A tryptophan in a loop of the target, a nucleotidyltransferase family protein from Azonexaceae, is the landmark of the site examined here, with several binder side chains gathered around it. The binder is an 88-residue minibinder that meets the target through its second and third helices. All structures and outcomes below are computed, so every statement about binding is a prediction, not a measurement.

Target sequence: MKAPSERVAYGLPLSDLKRILAVLAQEPAIRRVILFGSRAKWNFRNGSDIDLCLEAPALDPGKVSRLASDLDDLLLPWKIDLILRHEIQHPGLVDHIQRVGIPLVIGMAAAQ

Starting binder sequence: SPMSSEEVRRNIARIKETYREILRRAEERGLASDEDLQEFGRLMNALMILYEEVPEDAPEEKRELEELIEDLHQSARREGEKKRGKAQ

Backbone model:
């Protein structure tokens, strides 16, 4: 490879992760984005899904589908699964996210 | 406000200390805990933020951050894979 090594986080090129987070940042009702699943447990495979839990109690239910469509339009090679924290019914999933979930930060400007 | 080179170096040192502590605990226990894996994630996030804040005139710090990001990523994957294999 002649290009500089691409920095990765959770097995994802940093540039692709930033693109995902930029789409989500356009929705002000999202308070936090929490990575869970195999990537949060650090035991993912190259093709593993990207499992994201959205803390967004004020988000209109129809907007999740629009966010999913916007993410699909990025044409990334991974399936991105979105769930709303307040709609999770399964106690085991809630416990999993609490134990292993990693809040993601949207770039430098969002971090300040 | 752009971060100074000295601030970057202090943050790198602090992250390295926490990273080494996690590795030491995991080694003593034979396996990283769920909390240890979450701390790797928090450190990864901190590194990503710091990498974006490094001034363009601090290339050594930028290279050091790139190396630390890669090292942490590989270590976290080893511990996560080890933990999955044990739980099988």
């Amino acid at each position: 490879m002649k290009a500089p090594s691409e920095r990765v986080a959770y097995g994802l090129p940093l540039s692709d992760l930033k693109r995902i987070l930029a789409v989500l940042a356009q929705e002000p009702a999202i308070r936090r984005v929490i990575l869970f699943g195999s990537r949060a447990k650090w035991n993912f495979r190259n093709g593993s899904d990207i499992d994201l839990c959205l803390e967004a109690p004020a988000l209109d239910p129809g907007k999740v589908s629009r966010l999913a469509s916007d993410l699909d339009d990025l044409l990334l090679p991974w399936k991105i699964d979105l769930i709303l924290r307040h709609e999770i019914q399964h106690p085991g999933l809630v416990d999993h996210i609490q134990r292993v979930g990693i809040p993601l930060v949207i770039g430098m400007a969002a971090a300040q | 406000s752009p971060m100074s080179s000295e601030e970057v170096r202090r943050n790198i040192a602090r992250i390295k200390e926490t990273y080494r502590e996690i590795l030491r605990r995991a080694e003593e226990r034979g396996l990283a805990s769920d909390e240890d894996l979450q701390e790797f994630g928090r450190l990864m996030n901190a590194l990503m933020i710091l990498y974006e804040e490094v001034p363009e005139d601090a290339p050594e710090e930028k290279r050091e951050l790139e190396e630390l990001i890669e090292d942490l990523h590989q270590s976290a994957r080893r511990e996560g894979e080890k933990k999955r294999g044990k739980a099988q």

The tryptophan is W42. Near it, the target presents a loop running from R7 to G11, a nonpolar patch that includes L14 and V105, and the basic residues K18 and R99. Each step makes a substitution in the binder and compares the result with the working design, the best one up to that point.

Step 1 is E66K, in helix 3, where the glutamate lies against target R7 and forms a salt bridge with it. The substitution is expected to reduce affinity greatly and is discarded. The variant cannot be placed reliably on the target, so its contacts are unknown. Repulsion between the new lysine and R7 is a plausible cause.

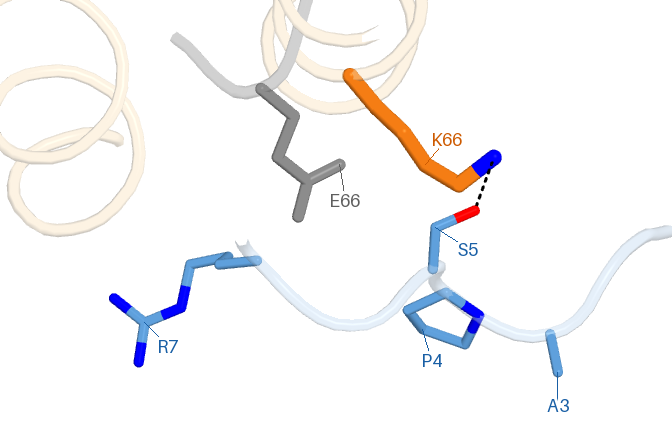
E66K near target P4 and R7, with the old side chain in gray, the new one in orange and target residues in blue. Here and below, any dashes link polar atoms that lie close in one sampled model; only those that persist from model to model count as bonds in the text.

In step 2, E52A shortens a helix 2 residue that rests on target K18 and pairs with its charge. A large drop in affinity is expected, and E52 stays. No dependable complex emerges for the variant. Alanine cannot form a salt bridge, which suggests that an acidic partner for K18 matters.

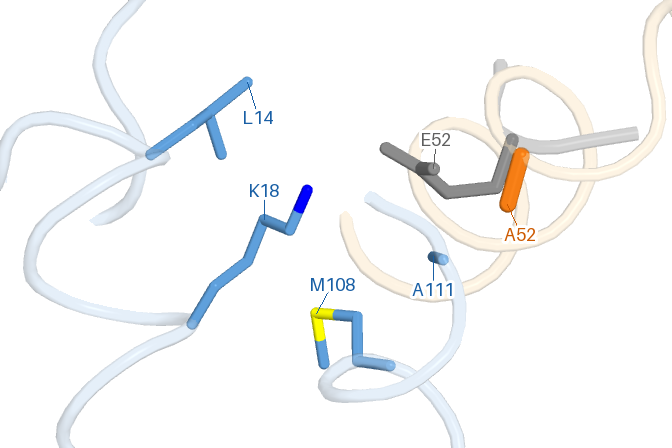
E52A with target L14, K18, M108 and A111.

Step 3, A76R, changes a small helix 3 residue that sits against target W42. This is expected to reduce affinity sharply, and the alanine is retained. The binding mode becomes uncertain; a long, charged side chain probably cannot fit where a methyl group meets the indole ring.

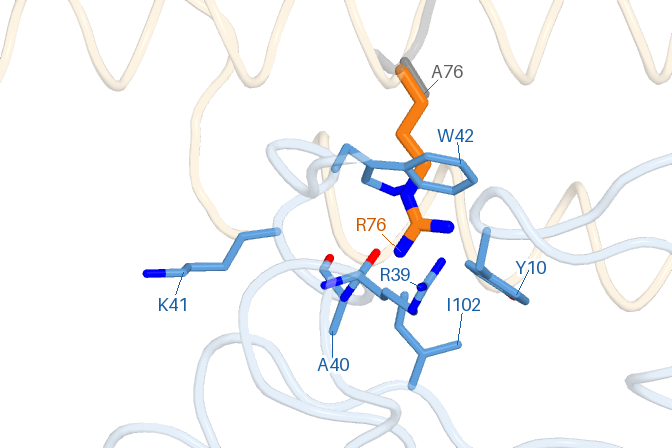
A76R, laid onto the earlier design's pose, with target Y10, K41 and W42.

Step 4 introduces F40E in helix 2, whose phenylalanine also leans on target W42. Much lower affinity is expected, so the change is dropped. With no trustworthy pose to inspect, the likely explanation is that glutamate removes an aromatic contact and brings a charge into nonpolar surroundings.

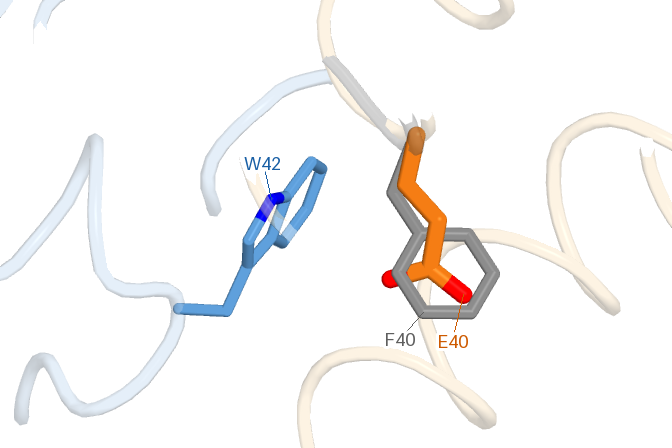
F40E, laid onto the earlier design's pose, beside target W42.

Step 5, I69R, concerns a helix 3 isoleucine that only grazes target R7 and V8. The substitution is expected to reduce affinity severely and is not kept. The variant finds no convincing placement. So light a contact hardly explains the loss, but the arginine may repel R7 or disturb packing between the binder's own helices.

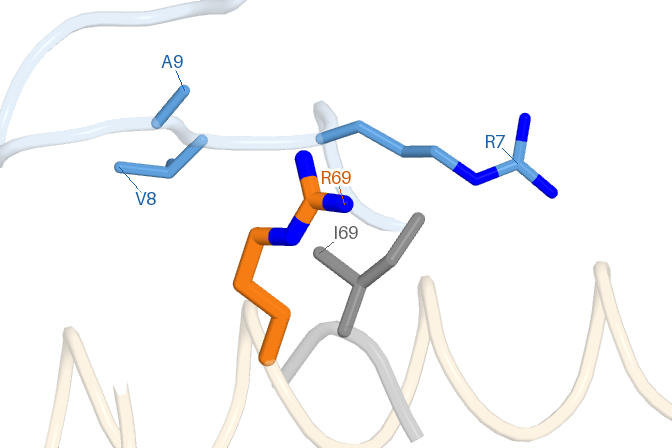
I69R with target R7, V8 and A9.

In step 6, M44L alters the helix 2 methionine that nestles among target A9, Y10 and W42. It is expected to enhance affinity and enters the working design. Leucine touches the same residues, so the contacts alone do not explain the gain. Its less flexible side chain may fill this nonpolar hollow at a smaller cost in conformational freedom.

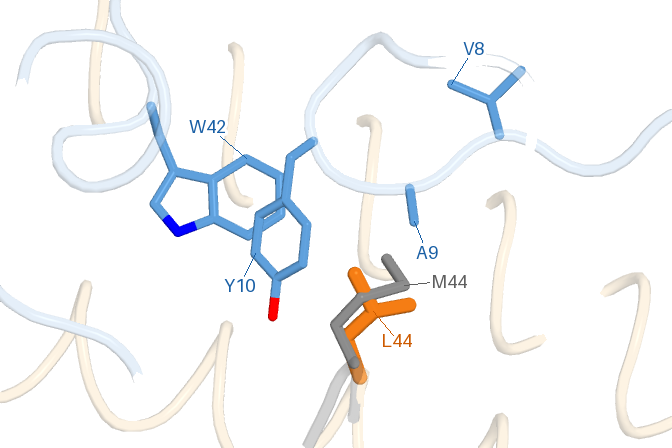
M44L among target V8, A9, Y10 and W42.

Step 7 is M48I, one helical turn along, where the methionine now contacts target A9 and M108. Higher affinity is expected, and I48 is carried forward with L44. The isoleucine keeps M108 and exchanges A9 for L14, perhaps because a compact, branched side chain suits that patch. Elsewhere, binder E66 settles against target R7, binder Y51 loses its packing and hydrogen bond with R7, and binder R77 leaves target W42.

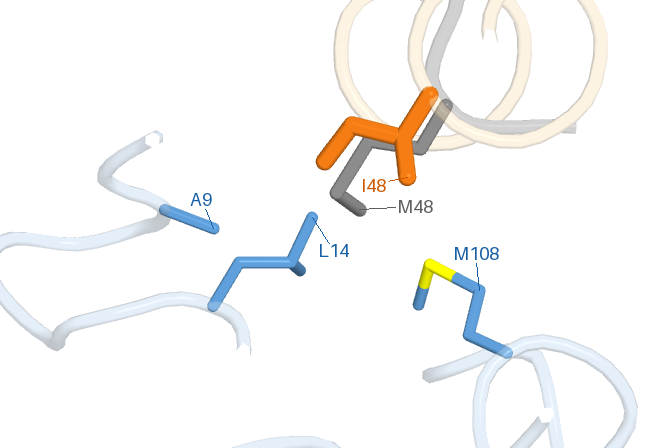
M48I with target A9, L14 and M108.

Step 8, R84E, reverses the charge of a helix 3 residue that touches target N43 and lies close to the like charge of target R45. Affinity is expected to stay about the same, and R84 remains. The glutamate keeps the N43 contact and adds a hydrogen bond to it, but makes no salt bridge with R45. Solvent may screen charges at this edge of the interface.

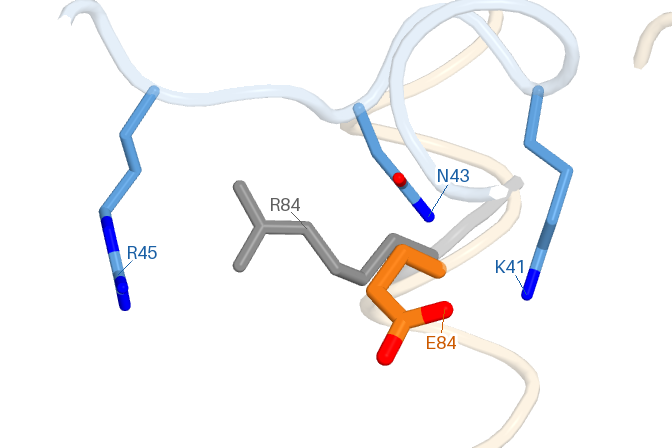
R84E near target K41, N43 and R45.

Step 9 makes E81N, at another helix 3 position resting on target N43. No appreciable change in affinity is expected, and the working design stands. The shorter asparagine only brushes target W42 and N43, implying that the original contact contributes little.

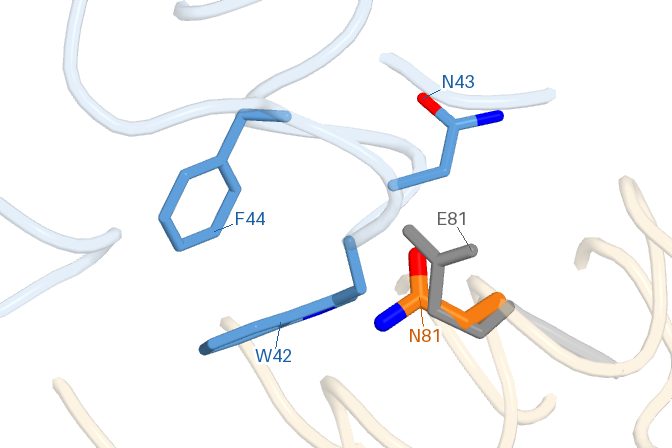
E81N with target W42, N43 and F44.

In step 10, N45E replaces a helix 2 asparagine that hydrogen bonds to target Y10 and to the backbone of target P103. The substitution is expected to reduce affinity greatly and is rejected. The variant has no well-defined position on the target. An amide can both donate and accept hydrogen bonds, whereas a carboxylate only accepts them, so the longer, charged glutamate probably cannot satisfy the same partners.

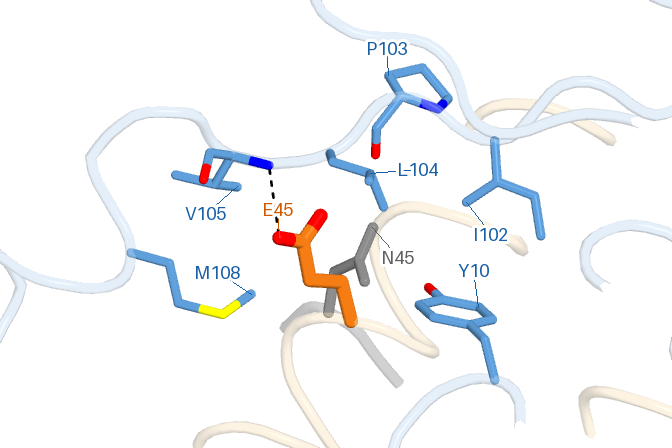
N45E with target Y10, P103, V105 and M108.

Step 11, I49Q, puts a polar residue in place of a helix 2 isoleucine lying on target V105. Expected affinity is essentially unchanged, and I49 is left in place. Glutamine makes only a glancing contact with V105, so close hydrophobic packing here appears dispensable.

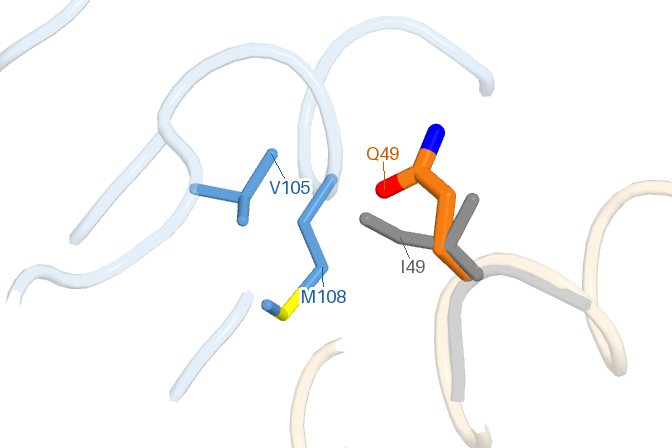
I49Q beside target V105 and M108.

Step 12 is G41W, at a helix 2 glycine whose backbone hydrogen bonds to target Y10. A steep fall in affinity is expected, and the glycine is kept. No credible complex is obtained. The helix seems to pass so close to the target here that an indole ring would hold the two proteins apart.

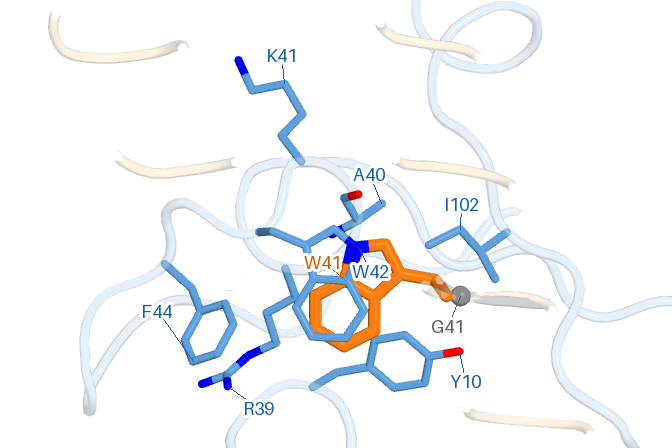
G41W, laid onto the earlier design's pose, with target Y10, K41, W42 and I102.

Step 13, L44S, returns to the binder leucine set among target A9, Y10 and W42. This is expected to reduce affinity greatly, and L44 stays. Serine scarcely reaches Y10 and W42. Binder H73 also loses its packing on Y10 and its hydrogen bonds to the backbone of target Y10 and G11, although binder I49 gains a contact with target M108. Methionine and leucine both fill this hollow, so their nonpolar bulk probably supports the neighboring polar contacts as well.

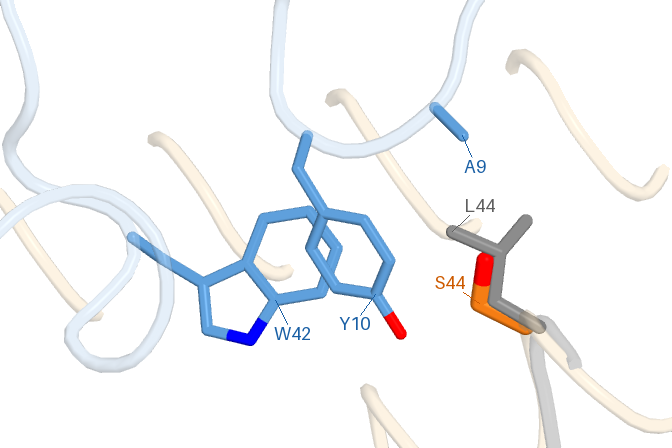
L44S with target A9, Y10 and W42.

Step 14 applies F40E again, now alongside L44 and I48, with the phenylalanine still against target W42. Affinity is once more expected to fall far, and the substitution is set aside. The pose is again unreliable, suggesting that the intervening changes do not make a charge acceptable beside the tryptophan.

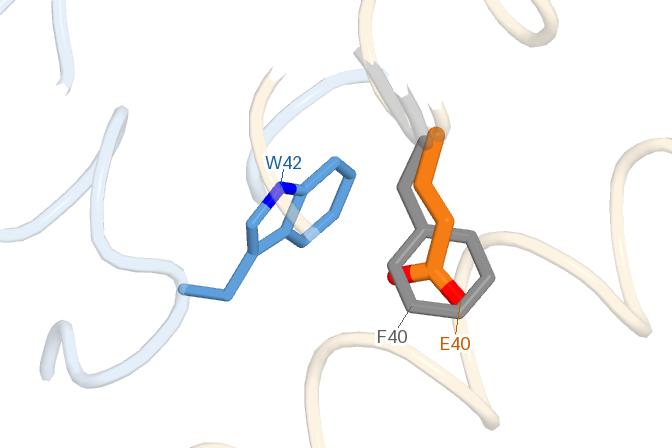
F40E in the updated background, laid onto the earlier design's pose, beside target W42.

In step 15, E52D removes one methylene from the binder's salt-bridge partner for target K18. The substitution is expected to enhance affinity and is adopted. Aspartate preserves the bridge and adds a contact with target A111. Binder N45 and I49 now reach target M108, and binder Y51 regains target R7, while binder D34 leaves target V100 and binder E66 loses both its packing and its salt bridge with R7. The shorter acid may let helix 2 sit closer while retaining the charge that alanine lacked. The fate of E66 also suggests that step 1 reflected the added positive charge more than the missing bridge.

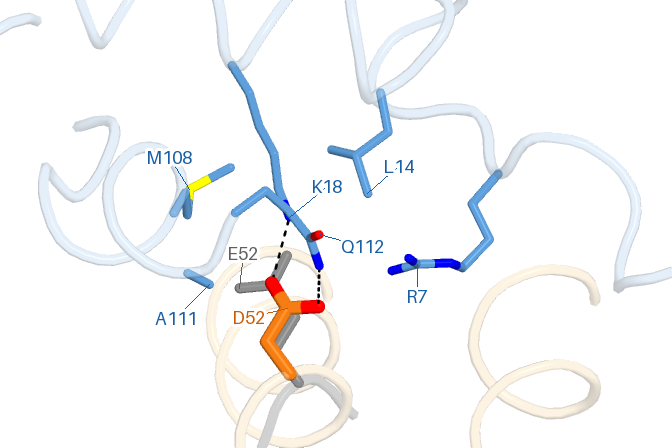
E52D with target L14, K18, M108 and A111.

Step 16, S5K, falls in helix 1, at a serine with no persistent target contact. It is expected to leave affinity about where it was and is not taken up. The lysine likewise stays clear of the target, consistent with a position outside the interface.

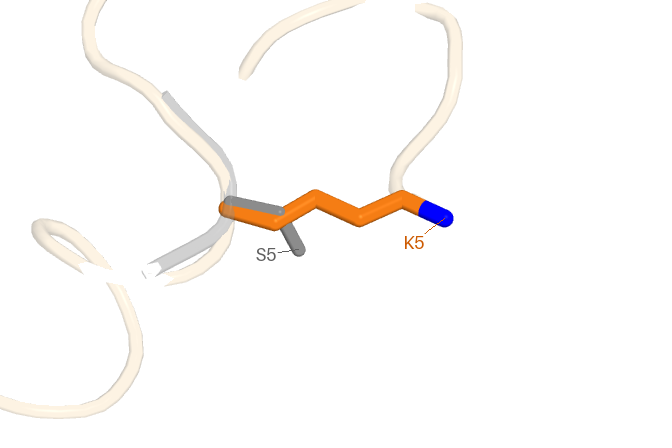
S5K, with no target residue close enough to be drawn.

Step 17 is Y51L, at the helix 2 tyrosine lying along target R7. Similar affinity is expected, so Y51 is retained. Leucine also rests on R7, and the salt bridge from binder E66 to that arginine returns. An aromatic ring therefore seems unnecessary for this contact.

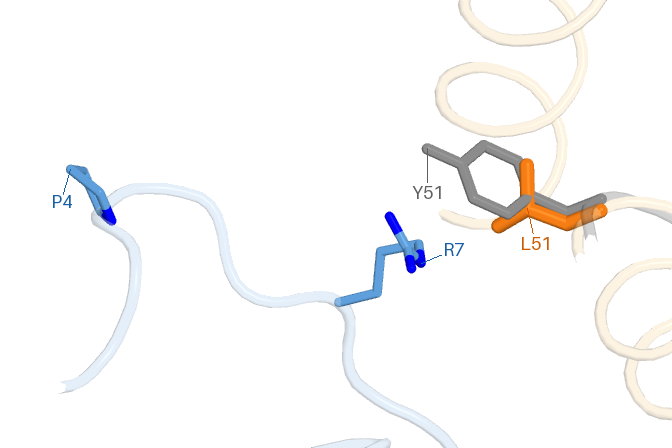
Y51L near target P4 and R7.

Step 18 revisits R84E with D52 present; the binder arginine still touches target N43 near target R45. The expected effect on affinity is again negligible, and the working design is unaltered. The glutamate contacts N43, this time without a hydrogen bond, which supports the view that charge matters little here.

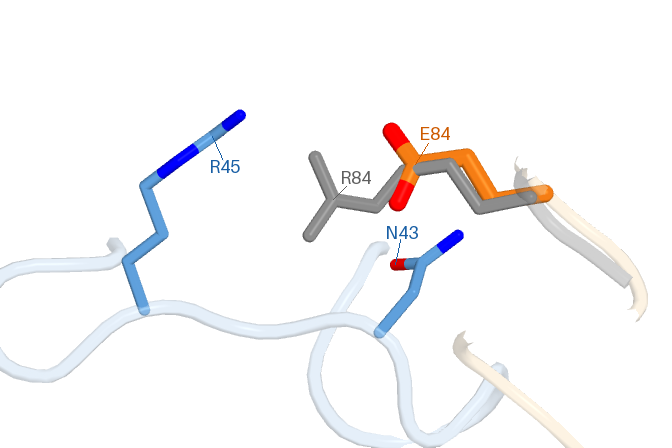
R84E in the updated background, with target N43 and R45.

Step 19, G41F, places a phenyl ring on the binder glycine that hydrogen bonds through its backbone to target Y10. Affinity is expected to drop substantially, and G41 remains. As with tryptophan, the variant cannot be positioned with confidence, and crowding is the likeliest reason for both results.

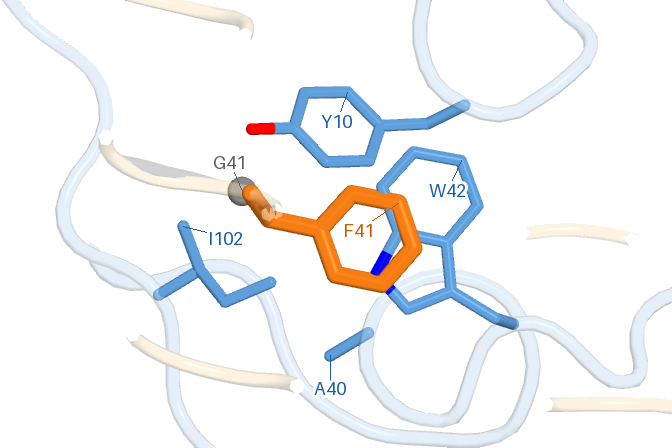
G41F, laid onto the earlier design's pose, with target Y10, A40, W42 and I102.

The best design overall carries M44L, M48I and E52D. It is expected to have far higher affinity than the starting binder, and its interface is predicted with confidence.

Final binder sequence: SPMSSEEVRRNIARIKETYREILRRAEERGLASDEDLQEFGRLLNALIILYDEVPEDAPEEKRELEELIEDLHQSARREGEKKRGKAQ

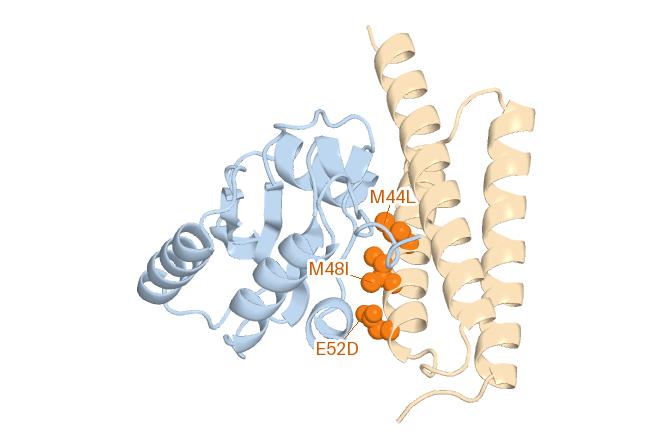
The final complex, with the target in pale blue, the binder in pale orange and the side chains that differ from the start as orange spheres.

For this target, the predictions favor a close, nonpolar fit around its W42 and Y10. On the binder, that means phenylalanine at 40, leucine at 44, and small residues at 41 and 76, here glycine and alanine. They also favor isoleucine at 48 against target L14 and M108, a neutral amide at 45 for target Y10 and P103, and an acid at 52, preferably aspartate, for target K18. Binder D34, L37, Q38 and H73 supply further contacts, including a salt bridge from D34 to target R99, but none was varied. Binder positions 5, 49, 51, 81 and 84 appear tolerant of the substitutions tried. The predictions disfavor bulk at 41, arginine at 76, an acid at 40 or 45, a small polar residue at 44, loss of the acid at 52, and positive charge at 66 or 69 near target R7.